# A helical minibinder on a basic surface of a DUF3718 protein

The target is a DUF3718 domain-containing protein from Colwelliaceae, possibly a single domain of it, and the binder is a helical design of 94 residues. All structures are models, and every verdict on binding comes from computation rather than measurement.

Target: MKVTYYIVFFVFTYTLLPTPSYAFNISKNICEYIAADDKKRLRKLLKQNRLKLRKLFTHISCNADNMLIFAAKRKTNKVGELLVKKLPKEVLKEHLAETESLSPEIATLIKERIK

Starting design: MKEILLRAIKEILDFLYDDNEDDNEEEYYRTLIEKFENLEELMEQFAREFRSDRDLEEYERIFNNFKRAEDSDDRQDAIDAIADLLEFLEEVLQ

Folding the sequences together gives this model.
């Protein structure tokens, strides 16, 4: 009986998820907007799809980096500020040291948020 | 009651996801909390009408998470918890 509930719940949750092709396109667009420091288009995409950066963070990889490190490597400060505002403090603390070595500006924003 | 609640939920979710980034973060948060609190009594009235124990248990779990997030020192936790609760109710009401 309990196994049956898990199977039904598992199938139900999968039918609510976007298809792999749709999710891949959103991921590609997010990474492109981060690389371009295009906060406006990024916010529009998130709003239109009711997406939260904190929920996406573990699922989006840009050139093998998470979104925060990717922004730090590219020094994209507008998008970096948005990421620092929306991501959980625990995620920011975990990545502070690496971020500081890549972008002092974004690291300063992290230090202000987690203070 | 159901239609009024659903419309109010959609309006709050539109406000939440249409956040203007920065000019007034304190005012945005205060406004969101005020809108949510104005809906709280209606949400509780609807919750007493749940016909599914599963929906009631899920509502209580998400609401308890909001109460914990409200006490958090991270404002974003409360914002996200409000979104989760309202999205759950929106799904149930549709």
């Amino acid at each position: 009986m309990k196994v049956t509930y898990y199977i039904v719940f598992f199938v139900f949750t999968y039918t609510l998820l976007p298809t792999p092709s749709y999710a891949f396109n959103i991921s590609k667009n997010i990474c492109e907007y981060i690389a371009a420091d295009d906060k406006k288009r990024l916010r529009k995409l998130l709003k239109q799809n009711r997406l939260k950066l904190r929920k996406l963070f573990t699922h989006i990889s840009c050139n093998a980096d998470n979104m925060l490190i990717f922004a730090a490597k590219r020094k994209t400060n507008k998008v970096g500020e948005l990421l620092v505002k929306k991501l959980p403090k625990e995620v920011l603390k975990e990545h502070l040291a690496e971020t500081e070595s890549l972008s002092p500006e974004i690291a300063t924003l992290i230090k202000e948020r987690i203070k | 009651m159901k239609e009024i609640l659903l419309r109010a939920i959609k309006e709050i979710l539109d406000f939440l996801y249409d956040d203007n980034e920065d000019d007034n973060e304190e005012e945005y948060y205060r406004t969101l909390i005020e809108k949510f609190e104005n809906l709280e009594e209606l949400m509780e009235q609807f919750a007493r009408e749940f016909r599914s124990d599963r929906d009631l248990e899920e509502y209580e779990r998400i609401f308890n998470n909001f109460k914990r997030a409200e006490d958090s020192d991270d404002r974003q936790d409360a914002i996200d918890a409000i979104a989760d609760l309202l999205e759950f109710l929106e799904e149930v009401l549709q």

The binder lies against a surface rich in lysine and arginine. On its first helix, Leu13 and Tyr17 rest against target Arg50, Tyr17 also meets Lys52, and Asp18 pairs with Lys47. Further along, binder Glu21 touches target Arg43, while Asp22 and Glu25 pair with Lys85.

The binder's fourth helix presents a row of acids. Asp73 forms a salt bridge with target Lys89, Asp74 with Arg113, Asp77 and Asp80 with Arg54, Asp84 with Lys52 and Lys55, and Glu90 with Arg50.

## 1. Y17L

The Y17L substitution sharply reduces predicted affinity. Tyr17, in the first helix, lies against target Arg50 and Lys52, whereas the leucine mutant cannot be placed reliably. A broad ring can support long basic side chains, and the shorter, branched leucine is probably a poor substitute.

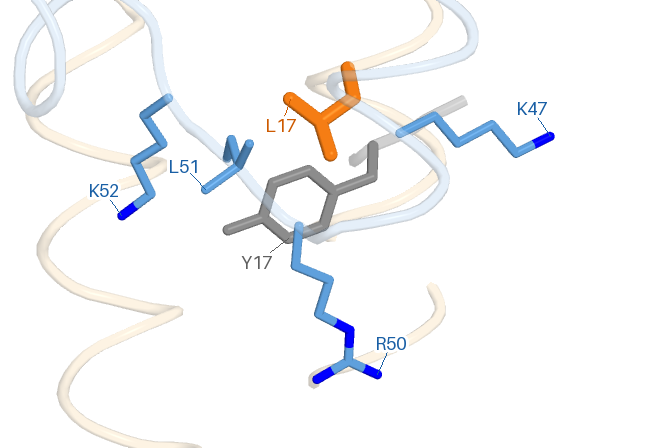
Y17L laid onto the earlier pose beside target Arg50 and Lys52, with the old side chain gray, the new one orange and target residues blue. Each close-up shows one of several predicted models, with close polar atoms joined by dashes; a bond that most other predictions lack is treated as absent in the text.

## 2. E90K

After E90K, the binder is expected to bind more loosely. Glu90, late in the fourth helix, pairs with target Arg50, and with lysine the pose becomes uncertain. Reversing the charge presumably turns attraction into repulsion.

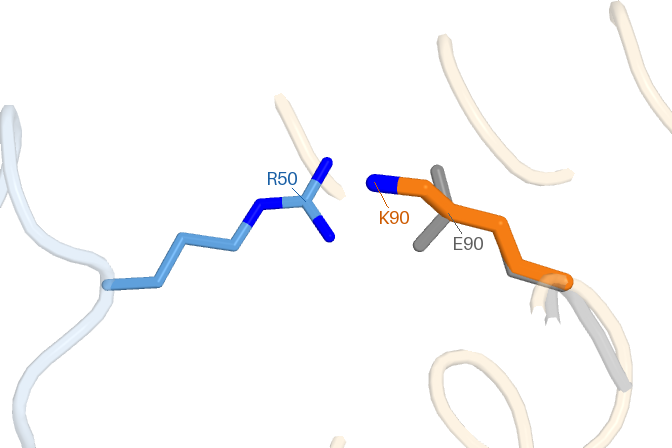
E90K superimposed on the earlier pose, with target Arg50.

## 3. Q76Y

The Q76Y mutant is predicted to bind about as well as the best design so far, still the starting sequence. Gln76, in the fourth helix, touches target Lys86. Tyrosine reaches Lys85 as well, and binder Asp74 gains a salt bridge with Arg54. The extra contacts bring no clear benefit, and the mutation is not kept.

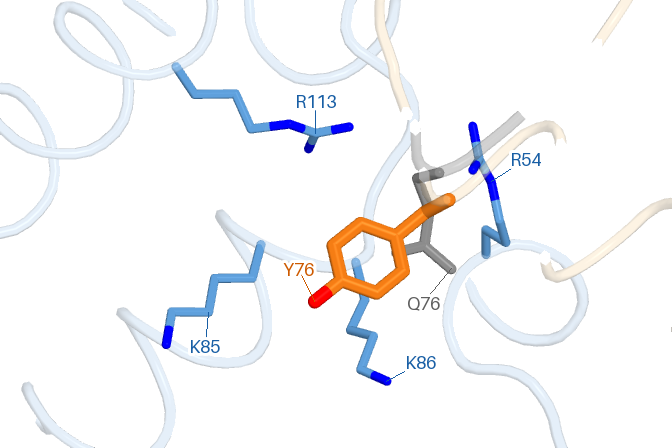
Q76Y with target Arg54, Lys85, Lys86 and Arg113.

## 4. D19E

The D19E substitution is neutral for predicted affinity. Asp19, in the loop after the first helix, only grazes target Arg43. The longer glutamate forms a backbone hydrogen bond to Arg43 and a salt bridge with Lys86, but exposed polar contacts may barely repay the cost of displacing water. Asp19 stays.

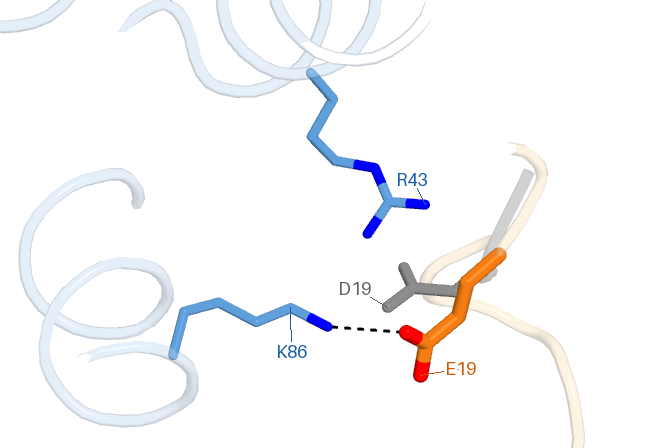
D19E beside target Arg43 and Lys86.

## 5. Y17H

After Y17H, modelled binding is much weaker. The tyrosine's packing against target Arg50 and Lys52 gives way to an uncertain pose. Histidine is aromatic but smaller and more polar. Together with the leucine result, this suggests that the site needs tyrosine's large ring, its hydroxyl, or both.

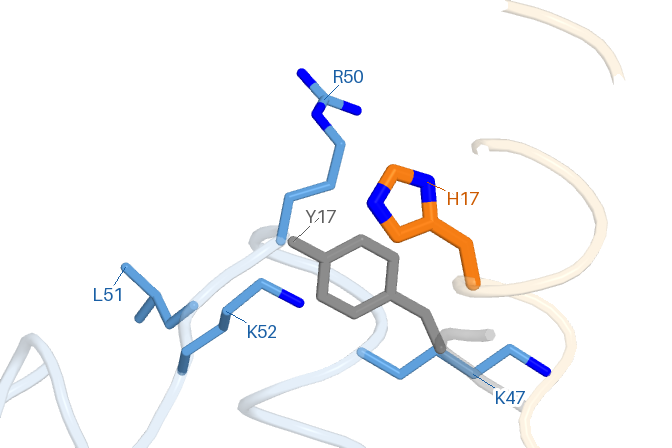
Y17H beside target Lys47, Arg50, Leu51 and Lys52.

## 6. E21D

The E21D mutant is a better predicted binder and becomes the best design so far. Glu21 rests against target Arg43, while aspartate only brushes Lys39 and Arg43. These contacts do not explain the gain, although a shorter acid may suit the loop's shape while preserving its charge.

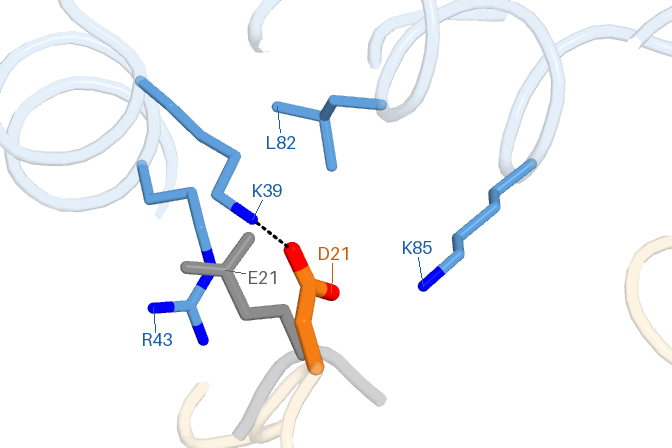
E21D with target Lys39, Arg43, Leu82 and Lys85.

## 7. D80E

The D80E substitution greatly lowers computed affinity. Asp80, in the fourth helix, has a backbone hydrogen bond to target Lys52 and both packs and pairs with Arg54. With glutamate, no dependable pose emerges. The charge is unchanged, so the added methylene probably disturbs a close fit.

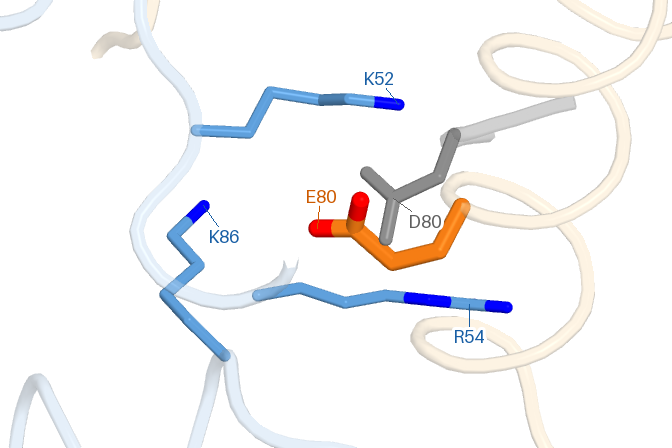
D80E among target Lys52, Arg54 and Lys86.

## 8. D55Y

After D55Y, the binder is predicted to bind tighter, and the mutation joins E21D. Neither residue at this third-helix position holds a steady contact with the target, but the pose shifts. Binder Asp71 now pairs with target Lys89, while Asp73 hydrogen-bonds to the Lys89 backbone and pairs with Arg113. Binder Asp74 lets go of Lys89 and Arg113, and Gln76 leaves Lys86. The benefit appears indirect, and its origin is unclear.

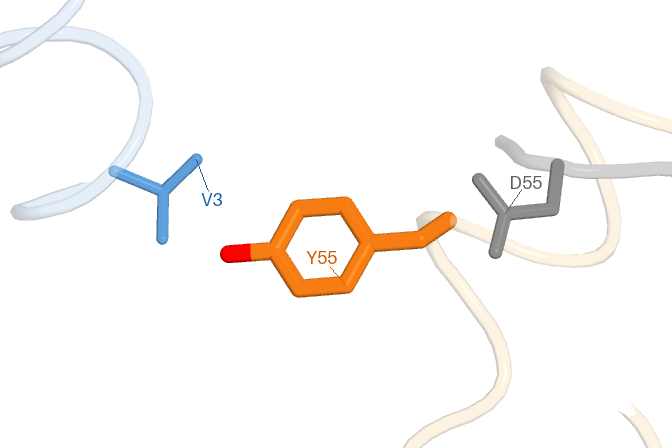
D55Y with target Val3.

## 9. D71T

The D71T mutant is a poorer predicted binder than the best design so far. Asp71, in the loop before the fourth helix, has the newly formed salt bridge with target Lys89. Threonine, being uncharged, cannot replace it and makes no lasting contact, which suggests that the pair is useful.

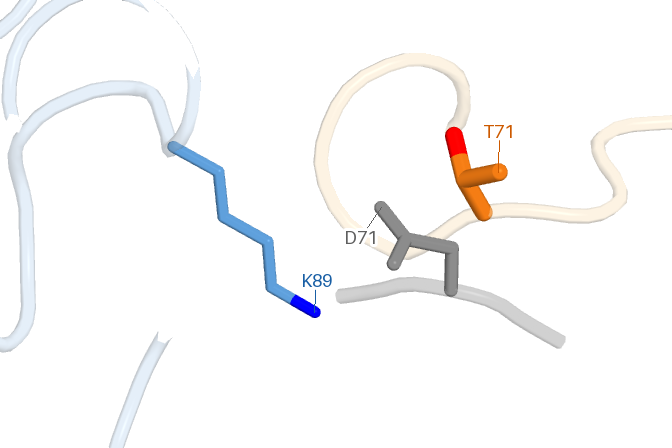
D71T beside target Lys89.

## 10. E90D

The E90D substitution strongly reduces predicted affinity. Glu90 pairs with target Arg50, but the aspartate mutant has no well-defined placement. Charge alone seems insufficient here. The shorter acid may fall short of the arginine, and it also favors a helix less.

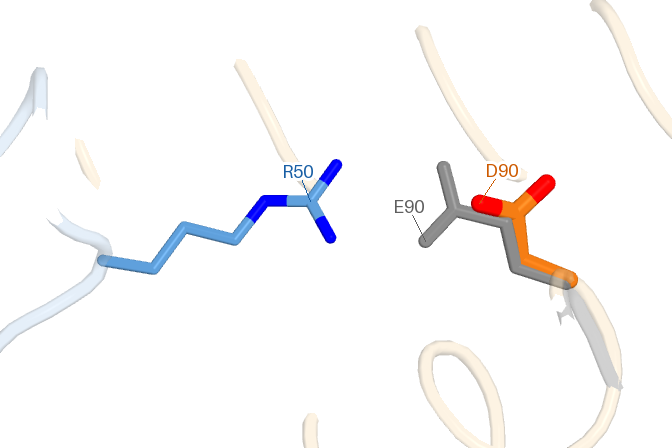
E90D overlaid on the earlier pose, with target Arg50.

## 11. D18Q

After D18Q, the binder is expected to bind far more loosely. Asp18, in the first helix, lies against target Lys47 and forms a salt bridge with it, whereas glutamine leaves the pose unresolved. The lost charge is the likely cause, though the side chain also grows longer.

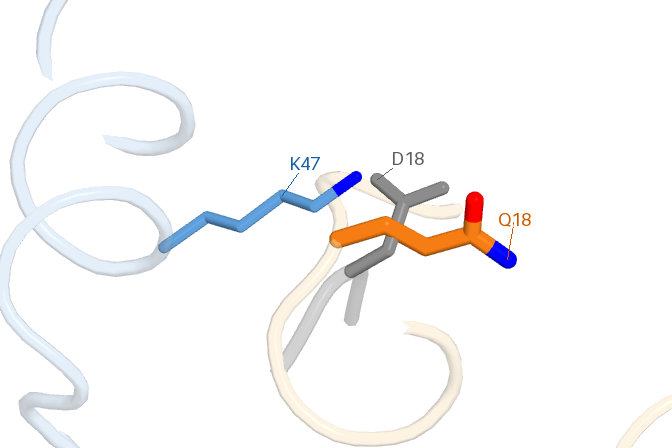
D18Q laid onto the earlier pose, with target Lys47.

## 12. N20D

The N20D mutant is computed to match the best design so far. Asn20, in the binder's acidic loop, skims target Arg43, and aspartate makes a salt bridge there. However, binder Asp21 loses the pairing it has by now formed with Arg43, and Tyr17 loses a contact with Lys47. One acid seems merely to replace another, and the mutation is dropped.

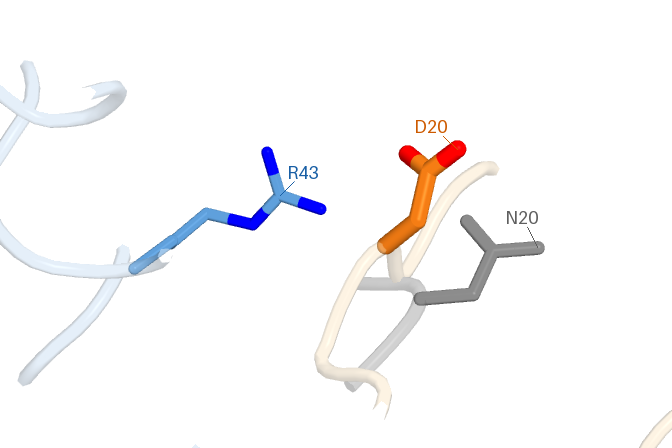
N20D beside target Arg43.

## 13. Y55W

The Y55W substitution lowers predicted affinity. Like tyrosine, tryptophan stays out of steady contact, and the pose moves again. Binder Asp19 pairs with target Arg43, Glu25 pairs with Lys85, and Asp74 touches Lys89. Lost are the salt bridges from Asp21 to Arg43 and Asp71 to Lys89, along with Asp73's hydrogen bond to the Lys89 backbone. Partly undoing the arrangement seen with Tyr55 may account for the decline.

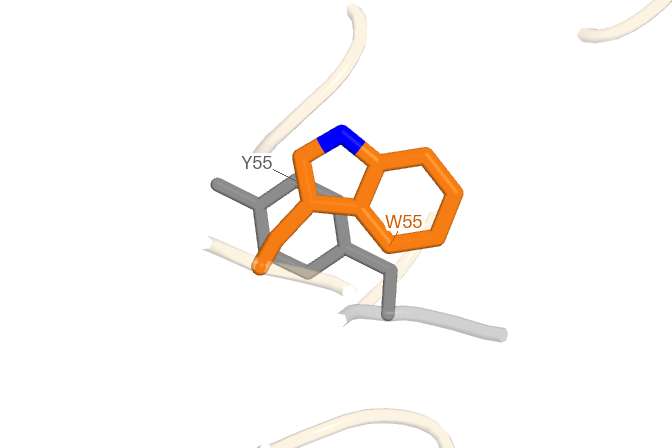
Y55W with the old binder laid onto the new pose and no target residue near enough to draw.

## 14. E90K

After E90K, now made in the design carrying E21D and D55Y, predicted binding is far weaker. The salt bridge to target Arg50 again gives way to an unreliable pose. Repulsion between like charges remains the likely reason.

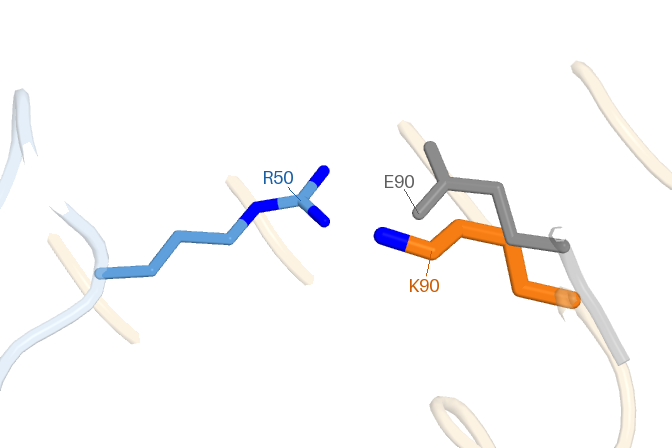
E90K placed on the earlier pose, next to target Arg50.

## 15. Q76L

The Q76L mutant is predicted to outperform the best design so far and is carried forward. Gln76 now touches target Arg54. Leucine contacts both Arg54 and Lys86, and binder Ser72 gains a hydrogen bond to Arg113. A compact hydrophobic group may nestle against the carbon stems of these basic residues. The bulkier tyrosine gave no gain, although it was tried in an earlier background.

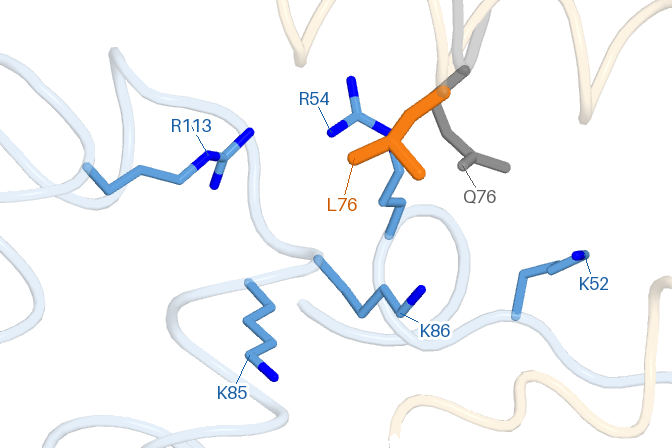
Q76L among target Lys52, Arg54, Lys85, Lys86 and Arg113.

## 16. F88R

The F88R substitution enhances predicted affinity and is retained. Neither phenylalanine nor arginine at this fourth-helix position engages the target consistently. Elsewhere, binder Asp14 gains a salt bridge with target Lys47, and Asp80 settles against Lys52 while giving up its bridge to Arg54. The effect seems indirect, and the contacts do not establish its cause.

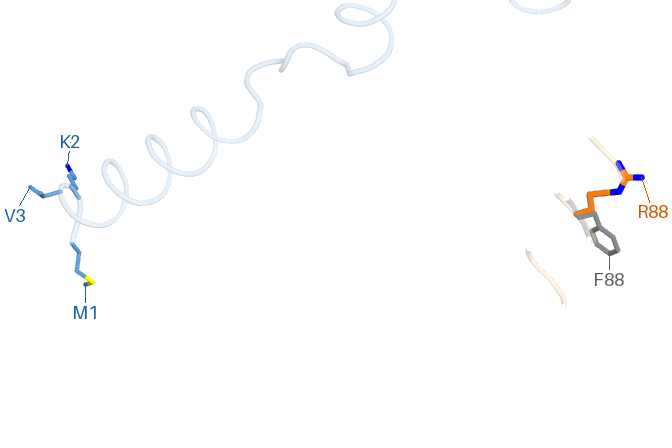
F88R with target Met1, Lys2 and Val3.

## What the target asks of a binder

The best design overall combines E21D, D55Y, Q76L and F88R. It has a confidently modelled interface and is predicted to bind far better than the start.

Final design: MKEILLRAIKEILDFLYDDNDDDNEEEYYRTLIEKFENLEELMEQFAREFRSDRYLEEYERIFNNFKRAEDSDDRLDAIDAIADLLERLEEVLQ

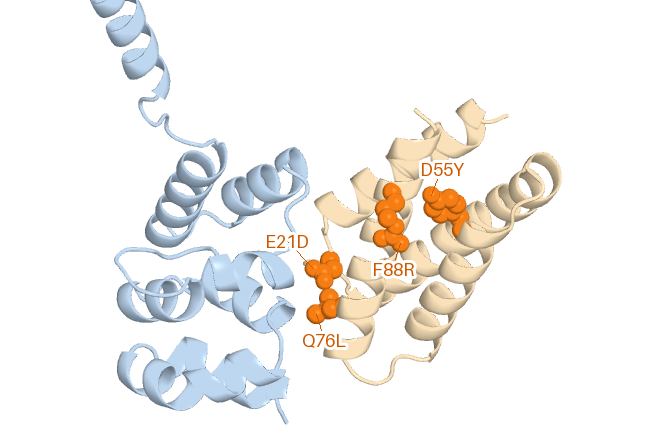
The final complex, with the target pale blue, the binder pale orange and the side chains that differ from the start as orange spheres.

The predictions favor an acidic face whose side chains have the appropriate length. On the binder, that means Asp18 against target Lys47, Asp71 against Lys89, the short Asp80 beside Lys52 and the longer Glu90 against Arg50. Binder Asp21 and its acidic neighbors meet target Lys39, Arg43, Lys85 and Lys86. Binder Asp73, Asp77 and Asp84 add pairs with target Arg113, Arg54, Lys52 and Lys55, though these acids were never varied.

The predictions also favor packing against the basic side chains. Binder Tyr17 covers target Lys47, Arg50 and Lys52 and hydrogen-bonds to Lys52, while Leu76 meets Arg54 and Lys86. Binder Tyr55 and Arg88 are preferred without steady contacts of their own.

The changes to avoid are a smaller side chain at binder position 17, loss of the acid at 18 or 71, lengthening at 80, shortening or charge reversal at 90, and tryptophan at 55. Extra salt bridges from positions 19 and 20 bring no predicted gain.